# Fitting an antibody to a Myxococcus winged helix-turn-helix regulator

The surface this antibody Fv covers runs across helices, strands and loops of a winged helix-turn-helix transcriptional regulator from Myxococcus. It mixes leucines and valines with charged side chains and exposed backbone.

Target sequence: MAPAAASLDVRSASRLFKALGDETRLRIVALLSHGELCVCHFESALDLTQSNTSRQLGVLKNAGIVEARRDGSWVYYRLAPQLDEVCKAQLKALVSAFTKRDVLREDVARLLKSRGPNACK

Starting binder: VH: EVQLVESGGGLVQPGGSLRLSCAASGFTLNNYVLHWVRQAPGKGLEWVASILTQLDLTSYADSVKGRFTISADTSKNTAYLQMNSLRAEDTAVYYCARELPSRRGFWIIGGLEYWGQGTLVTVSS VL: DIQMTQSPSSLSASVGDRVTITCRASQSIYDVLAWYQQKPGSAPSLLIYSNSNLASGVPSRFSGSRSGTDFTLTISSLQPEDFATYYCQQSDYDGRITFGQGTKVEIK

Folding the sequences together gives this model.
């Protein structure tokens, strides 16, 4: 099935699937479906170092899946506001599957227990 | 200023259909979770449906699943609730509401910060 | 689904009284609970989110607290404008929302 992306570019589609073909990056995407998070949230939820977390977010950003904004000394990430149709379809399927199952229950629980609503203070 | 304006309510017979609209202004829908919440006359609040507009991810209360469909048209900055197979117990004021933005990286802190004024749906013979 | 049991269904109190309203969740929801005020003829307005954070413009006489799955809204000194119906609301991490049945506060 050919992607419905604006570019119809096979290279861009390849980059997308390579970015999503990693367990850690899939967990990051699933967490971001619930809102905007900063690096410390991912460190807590996924038990990752800052440098590893930043690297994974960089791969997702370069693939157009996430975007960053700076707010003072903090960098926050969200799912990109303008997703091409192929990316949108893939993220919808993945997030829907994860939300309906307990795949990420422990990631969410760790975030809630360790950080609460103000985790990046 | 953030505003949500519901429209499309009215009187409809059981088994009928109705489409509600929620026009948003002061923000763009595409990065927010929007909800429909209803309140039957003299009764409490009941969640109906939600949509994460960025991914068209939807959730429904069991009482409406299969009968109602939530959607959004980001080009018109408007959300919709298509209501089919209406029943008398669907009679209510229908509100649309927007979640608090997760500004400091918290999505799960939820709270419905902005509400419309509501539109009345009456299902009666 | 997570059930929210709100009590009492109604109460009467005098200006200046301390008022408490309770919601109990049927399972752990951590601090993921909001409180709303609704006056007759109006949409609800957000008072408290994430158990204990006051929404913008909400007076400090309102506070929220939790013990396990029991959540309490407190109005430390009831004012005439606090005559309203109050609702708690939870969101589980599956995105489903439940409201409590409501508490009508009448001022005598």
């Amino acid at each position: 099935m050919a992607p419905a992306a604006a570019s119809l570019d096979v290279r861009s589609a390849s980059r997308l699937f390579k970015a999503l073909g990693d367990e850690t990056r899939l967990r990051i995407v699933a967490l971001l479906s619930h809102g905007e998070l900063c690096v410390c949230h991912f460190e807590s939820a996924l038990d990752l170092t800052q440098s590893n977390t930043s690297r994974q977010l960089g791969v997702l950003k370069n693939a157009g899946i996430v975007e960053a904004r700076r707010d003072g000394s903090w960098v926050y990430y969200r799912l990109a506001p303008q997703l091409d149709e192929v990316c949108k379809a893939q993220l919808k399927a993945l997030v829907s599957a994860f939300t309906k199952r307990d795949v990420l229950r422990e990631d969410v629980a760790r975030l809630l227990k360790s950080r609460g609503p103000n985790a990046c203070k | 200023e953030v505003q949500l304006v519901e429209s499309g309510g009215g009187l409809v017979q059981p088994g009928g259909s109705l489409r509600l609209s929620c026009a948003a202004s002061g923000f763009t829908l595409n990065n927010y979770v929007l909800h429909w919440v209803r309140q039957a006359p003299g009764k409490g609040l009941e969640w109906v449906a939600s949509i994460l507009t960025q991914l068209d991810l939807t959730s429904y209360a069991d009482s409406v699943k299969g009968r109602f469909t939530i959607s959004a048209d980001t080009s018109k900055n408007t959300a919709y609730l298509q209501m089919n197979s209406l029943r008398a117990e669907d009679t209510a004021v229908y509100y649309c509401a927007r979640e608090l933005p997760s500004r400091r990286g918290f999505w799960i802190i939820g709270g419905l910060e902005y509400w419309g004024q509501g539109t009345l749906v009456t299902v009666s013979s | 689904d997570i059930q929210m049991t709100q009590s009492p269904s109604s109460l009467s109190a005098s200006v200046g009284d301390r008022v408490t309203i309770t919601c109990r969740a049927s399972q752990s929801i951590y601090d993921v609970l909001a409180w709303y005020q609704q006056k007759p003829g109006s949409a609800p307005s957000l008072l408290i989110y994430s158990n204990s954070n006051l929404a913008s413009g909400v007076p400090s006489r309102f506070s929220g607290s939790r013990s396990g799955t029991d959540f309490t809204l407190t109005i430390s000194s009831l004012q005439p404008e606090d005559f309203a119906t109050y609702y708690c609301q939870q969101s589980d991490y599956d995105g489903r929302i439940t409201f409590g049945q409501g508490t009508k506060v009448e001022i005598k």

Every structure and outcome here reflects a computed view of the interface, with nothing measured at the bench. Binder residues carry H: or L: for the heavy or light chain, and unprefixed residues belong to the target. Numbering is sequential along each chain. Each variant is built on, and compared with, the best design so far, which I call the baseline.

## CDR-H2 and the patch around Leu79, Leu91 and Val95

The first variant combines H:T53D and H:L55D. H:Thr53 only grazes Lys88, while H:Leu55 rests against Leu79 and Leu91. Our calculations indicate that the pair strongly disfavors complex formation. No reliable pose emerges, but a likely cost is putting a carboxylate, which prefers water, against two leucines.

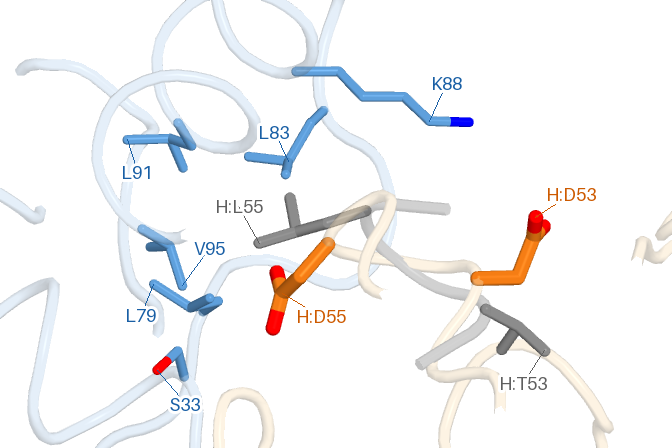
H:T53D and H:L55D laid onto the baseline pose near Leu79, Lys88 and Leu91, with old side chains gray, new ones orange and target residues blue. Throughout, dashed lines are the polar contacts of just the one model drawn; a bond that most other predictions lack is treated as absent in the text.

Next come H:N31Q, in CDR-H1 where the asparagine touches Pro81, and H:L57E, where the leucine lies across Lys92, Val95 and Ser96. With these replacements, the binder is predicted to end up binding far worse. It cannot be placed with confidence. Glutamate may suit the nonpolar contact with Val95 poorly despite the nearby lysine, though H:N31Q could also contribute.

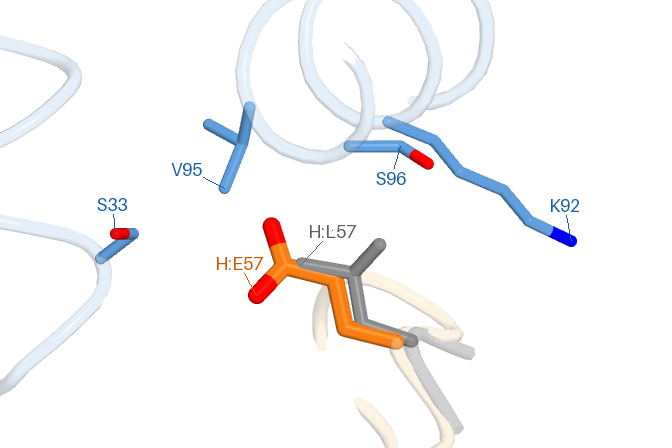
H:L57E laid onto the baseline pose beside Lys92, Val95 and Ser96.

H:L55V shortens the side chain facing Leu79 and Leu91, and L:Y30I removes a CDR-L1 ring that leans on Leu112 and Lys113. Swap in both and you get a far weaker predicted binder, with no dependable pose. Both new residues are hydrophobic, so reach and shape probably matter at one or both sites.

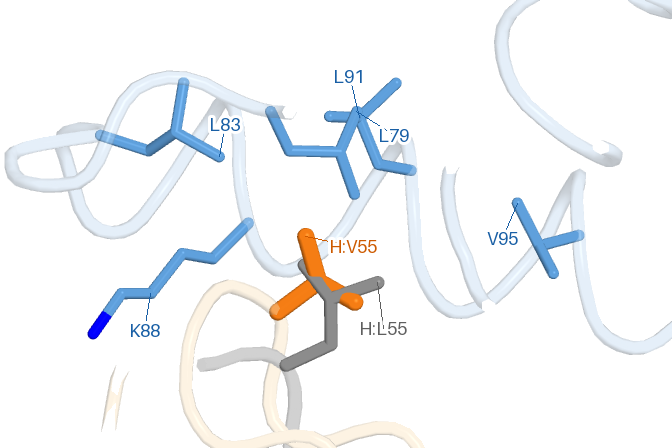
H:L55V with Leu79, Leu83, Leu91 and Val95.

## The CDR-H3 tip and the edges of the site

H:G105Y and H:F106L alter neighbors in CDR-H3. The glycine sits lightly against Glu36, Leu37, His41 and Tyr76, and the phenylalanine covers Pro117 and Asn118. The calculations indicate that this combination disfavors the complex. The tyrosine merely brushes Glu36 and His41, and the leucine brushes Glu36. H:Leu55 gains Val95, but H:Asn31 loses Pro81 and L:Ser50 loses Pro117. A bulky replacement for glycine may keep the loop from settling.

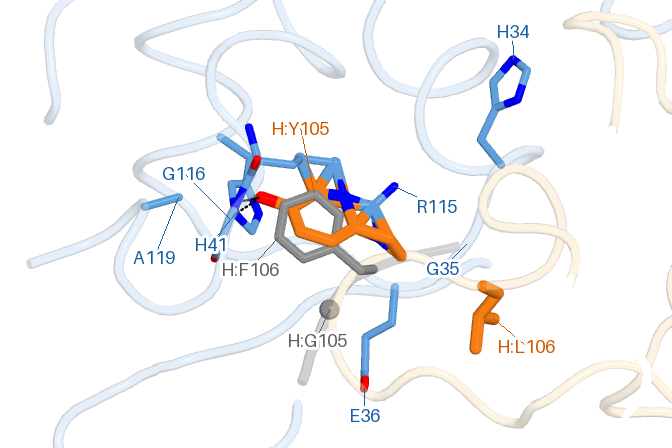
H:G105Y and H:F106L near Glu36 and His41, with the old binder laid onto the new pose.

Another variant puts small polar residues at two nonpolar contacts: H:L55T opposite Leu79 and Leu91, and H:F106S opposite Pro117 and Asn118. Here the modelled binder ends up binding far worse. There is no trustworthy pose to inspect, but losing hydrophobic surface from two loops at once is a plausible cause.

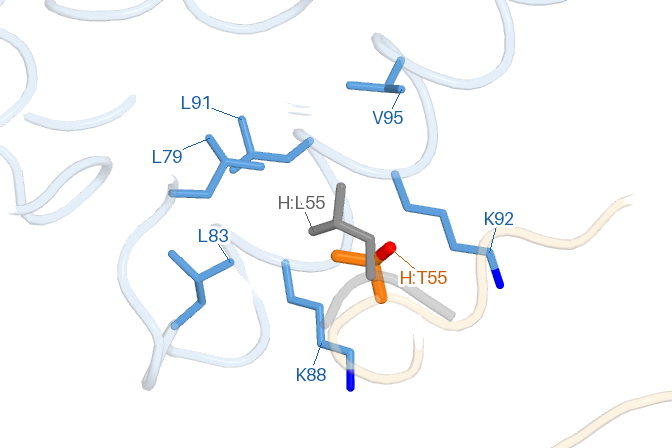
H:L55T laid onto the baseline pose among Leu79, Leu91 and Val95.

H:Q54L replaces a CDR-H2 glutamine that touches Leu79 and hydrogen-bonds to the backbone of Leu79 and Ala80. It comes with L:D94E in CDR-L3, where the aspartate hardly reaches Thr99. Swap these in and the binder is predicted to be stronger, so both enter the baseline.

H:Leu54 lies against Leu79, Pro81 and Leu83, and L:Glu94 reaches Lys100. H:Asn30 gains a hydrogen bond to the Pro81 backbone and H:Asp56 a salt bridge to Lys92, while a few contacts go, including H:Leu57 with Ser96. Broader nonpolar packing may outweigh the glutamine's lost hydrogen bonds, although neither replacement is tested alone.

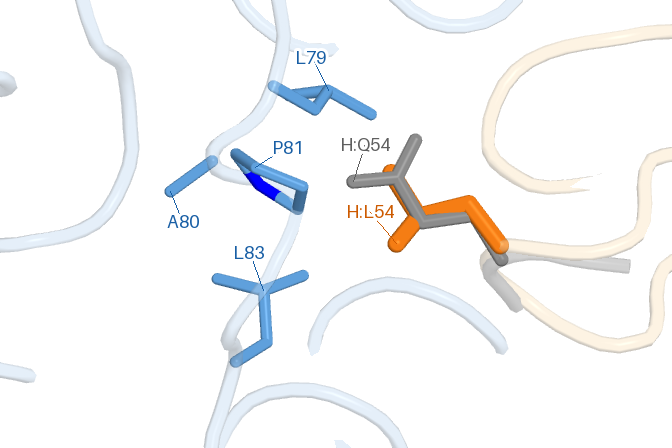
H:Q54L beside Leu79, Ala80, Pro81 and Leu83.

## CDR-H3 and CDR-L1 around His34 and Leu112

In this baseline, the H:Gly105 backbone hydrogen-bonds to His41, and L:Tyr30 spans Ala109, Leu112 and Lys113. The replacements are H:G105T and L:Y30H, and our calculations indicate that they disfavor binding. Threonine finds no lasting contact, histidine keeps only Leu112, and H:Trp107 loses its hydrogen bond to the Leu31 backbone. A branched residue may distort CDR-H3 while the smaller ring covers less helix.

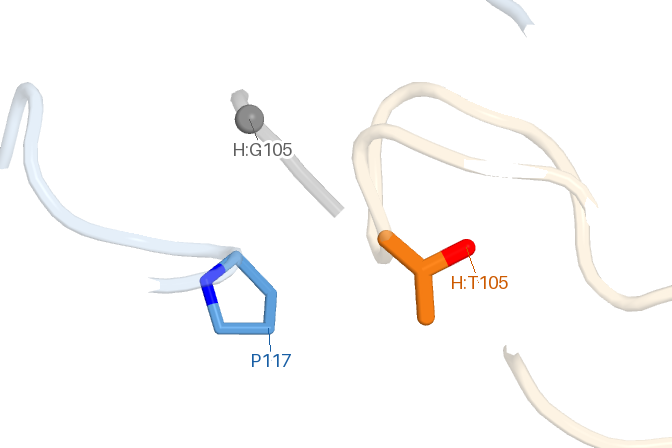
H:G105T and Pro117, with the old binder laid onto the new pose.

H:G105F changes the same glycine, now alongside H:W107F. The tryptophan bonds to the Leu31 backbone and contacts His34, Gly35, Leu37, Val108, Leu111 and Leu112. As for this pair, predicted binding ends up worse. H:Phe107 retains only His34, and H:Phe105 skims Glu36 and Pro117. Phenylalanine lacks both the breadth of the indole and its NH donor, which may explain part of the loss.

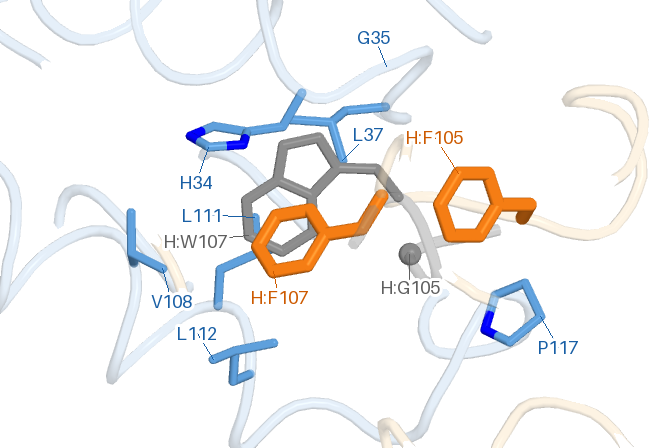
H:W107F and H:G105F with His34, Leu37, Val108, Leu112 and Pro117.

H:G105L again targets the glycine bonded to His41, while H:D56P replaces an aspartate that holds Lys92 by a salt bridge and a backbone hydrogen bond. Put both in and the computed result is a far weaker binder. Proline scarcely meets Lys92. H:Leu105 picks up Pro117, but H:Phe106 loses it, and H:Ser102 loses its bond to the Glu36 backbone. Proline removes a charge and constrains the backbone, so both loops may be disturbed.

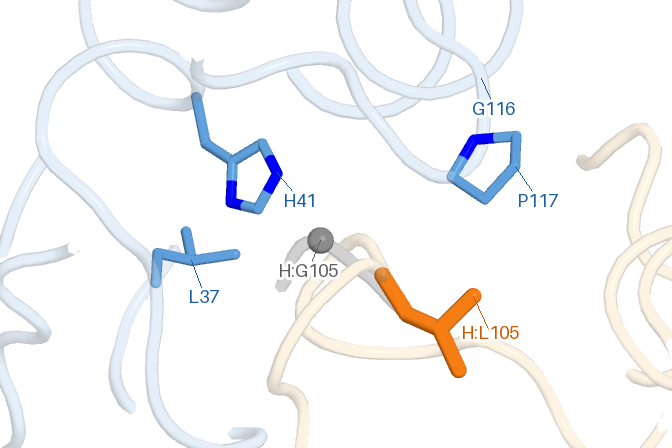
H:G105L near Leu37, His41, Gly116 and Pro117.

Within CDR-L1, L:Y30M replaces the ring on Ala109, Leu112 and Lys113, and L:D31S changes a residue with no stable target contact. The calculations indicate that these disfavor complex formation. Methionine touches Arg105, Val108, Ala109 and Leu112, while serine stays unengaged. These local contacts do not readily explain the result, though distant losses, including the H:Asn30 bond to Pro81, suggest altered seating.

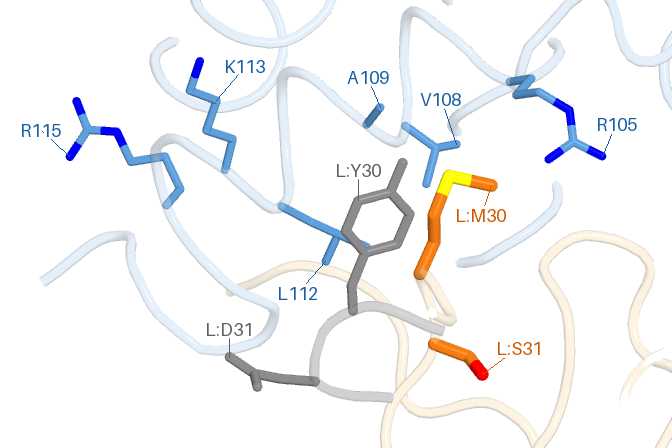
L:Y30M and L:D31S alongside Arg105, Val108, Leu112 and Lys113.

## The helical faces at Val95 and Val108

H:L57I changes the branching of the residue on Lys92 and Val95, and H:I108F enlarges one that just grazes His34. With these two, the binder is expected to end up binding better, and both are carried into the baseline.

H:Ile57 keeps the same partners, while H:Phe108 reaches Leu112. H:Leu55 adds Lys92, H:Phe106 adds Leu31, and H:Gly105 forms a backbone-to-backbone hydrogen bond with Glu36 as H:Ser102 lets go of that residue. A better-seated CDR-H3 is a reasonable interpretation, but the credit cannot be divided between the replacements.

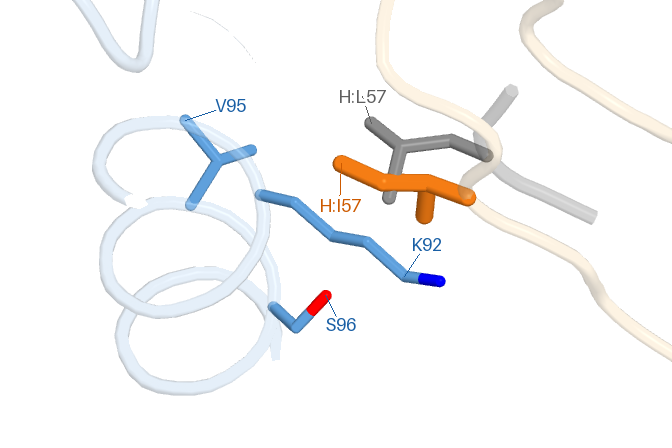
H:L57I against Lys92, Val95 and Ser96.

H:W107F is now paired with L:Y93L. The tryptophan here rests on His34 and Gly35, with its backbone bonded to that of His34, and the CDR-L3 tyrosine contacts His34, Thr99, Leu104 and Val108. Swap in the pair and the modelled binder is weaker. The pose shifts: H:Phe107 meets His34, Leu37, Val108, Leu111 and Leu112, and L:Leu93 meets Leu104, Arg105 and Val108. Hydrogen bonds to Pro81 and Glu36 disappear, so the new packing may come at the expense of the wider fit.

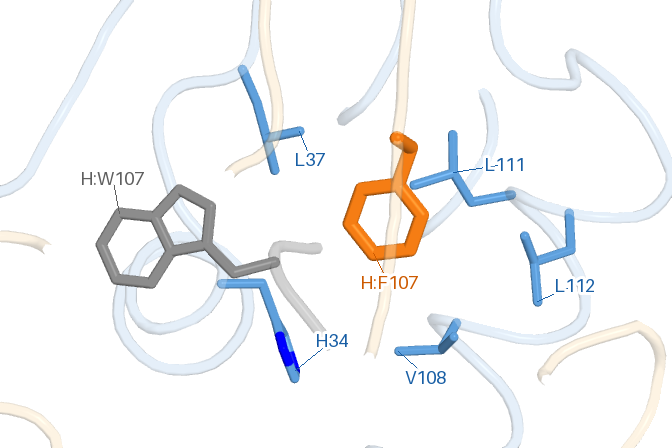
H:W107F among His34, Leu37, Val108 and Leu111, with the old binder laid onto the new pose.

H:L55V trims the leucine now touching Leu91, Lys92 and Val95. Its companion, H:R103G, removes an arginine that hydrogen-bonds to Arg69 through its backbone but also puts a like charge nearby. Our calculations indicate that together they strongly disfavor the complex. Both new residues make only glancing contacts, and H:Phe106 loses Leu31 and Val108. Valine probably lacks the necessary reach, consistent with the other replacements of H:Leu55.

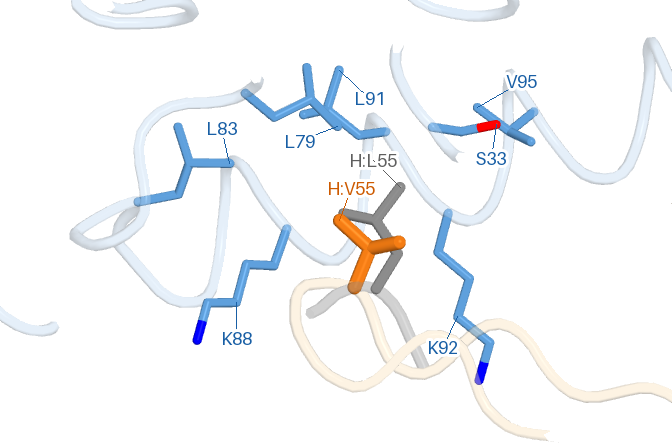
H:L55V with Leu79, Leu91, Lys92 and Val95.

H:W107F, at the contact with His34 and Gly35, is also tried with L:Y30L, at the contact with Leu112 and Lys113. As for this variant, predicted binding ends up worse. H:Phe107 keeps its packing partners without the backbone bond, and L:Leu30 only brushes Val108 and Leu112. H:Phe108 trades Leu112 for His34, and H:Phe106 loses Leu31 and Val108. The larger aromatics may help hold this cluster against the helix.

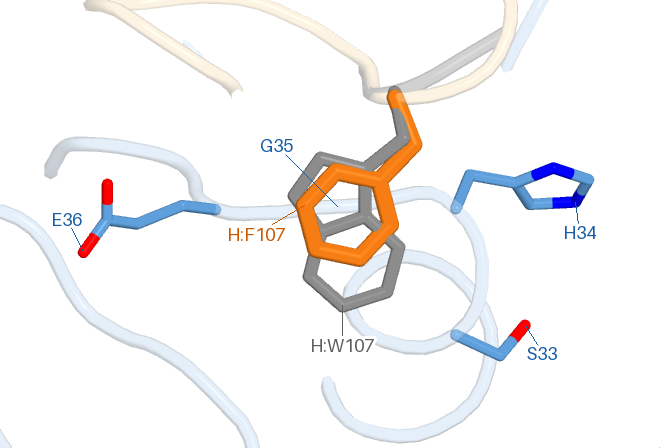
H:W107F beside Ser33, His34, Gly35 and Glu36.

## CDR-H3 beside Glu36 and the strands

H:S102T changes a serine in faint contact with Glu36, while H:R104G removes an arginine that salt-bridges Asp71 and lies on Tyr76. Swap these in and the binder is predicted to bind much like the baseline, which stays unchanged. Threonine remains marginal, and the H:Gly104 backbone hydrogen-bonds to Glu36. That bond may compensate, or the salt bridge may be worth little.

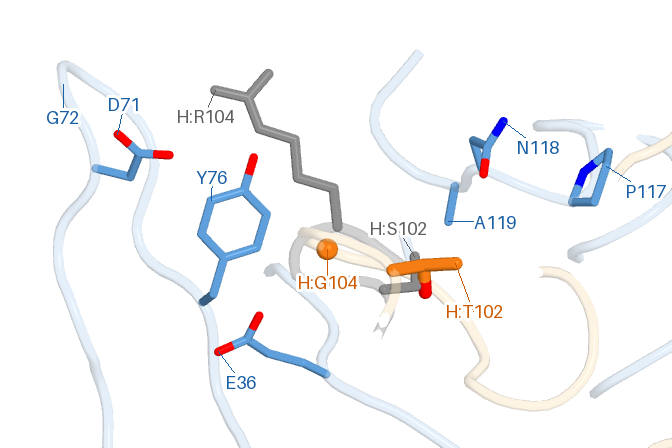
H:R104G and H:S102T near Glu36, Asp71 and Tyr76.

H:R103G, at the arginine beside Arg69, is combined with H:F106L, whose original ring now contacts Leu31, His34, Val108, Leu111 and Leu112. The calculations indicate that the pair is about neutral toward complex formation, so neither is kept. The H:Gly103 backbone bonds to Glu36 and Arg69, H:Leu106 packs against His34, Leu37 and Leu111, and H:Trp107 gains hydrogen bonds to the Ser33 and His34 backbone. Leucine seems adequate in this setting, and the tolerance of H:R103G points toward H:L55V as the trouble in their shared variant.

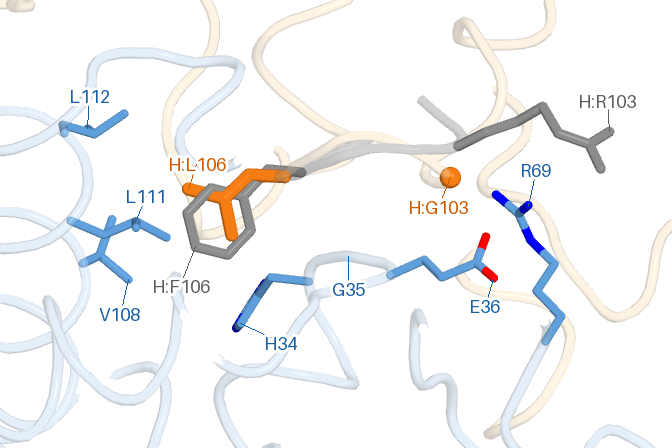
H:F106L and H:R103G with His34, Glu36, Arg69 and Leu111.

## The interface as a whole

The best design carries H:Q54L, H:L57I, H:I108F and L:D94E. It is predicted to bind far better than the starting antibody, with a confidently modelled interface.

Final sequence: VH: EVQLVESGGGLVQPGGSLRLSCAASGFTLNNYVLHWVRQAPGKGLEWVASILTLLDITSYADSVKGRFTISADTSKNTAYLQMNSLRAEDTAVYYCARELPSRRGFWFIGGLEYWGQGTLVTVSS VL: DIQMTQSPSSLSASVGDRVTITCRASQSIYDVLAWYQQKPGSAPSLLIYSNSNLASGVPSRFSGSRSGTDFTLTISSLQPEDFATYYCQQSDYEGRITFGQGTKVEIK

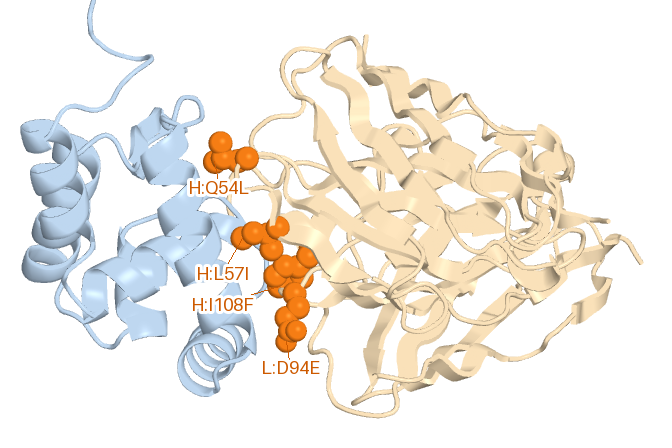
The whole final complex, with the target pale blue, the binder pale orange and side chains that differ from the start as orange spheres.

The predictions favor a hydrophobic CDR-H2: leucine at H:54 against Leu79, Pro81 and Leu83, leucine at H:55 against Leu91 and Val95, and isoleucine or leucine at H:57. Between them, H:Asp56 pairs with Lys92. Around His34 and the Val108 to Leu112 helix, they favor the aromatics H:Trp107, H:Phe108, L:Tyr30 and L:Tyr93, with glycine at H:105 and phenylalanine or possibly leucine at H:106. The arginines at H:103 and H:104 appear dispensable.

Because replacements always come in pairs, these preferences are inferences, firmest where several variants agree. The predictions argue most consistently against shortening H:Leu55 or making it polar, adding a side chain at H:Gly105, and shrinking H:Trp107 or L:Tyr30. On thinner evidence, they also discourage new acidic residues along the nonpolar face of CDR-H2 and proline at H:56.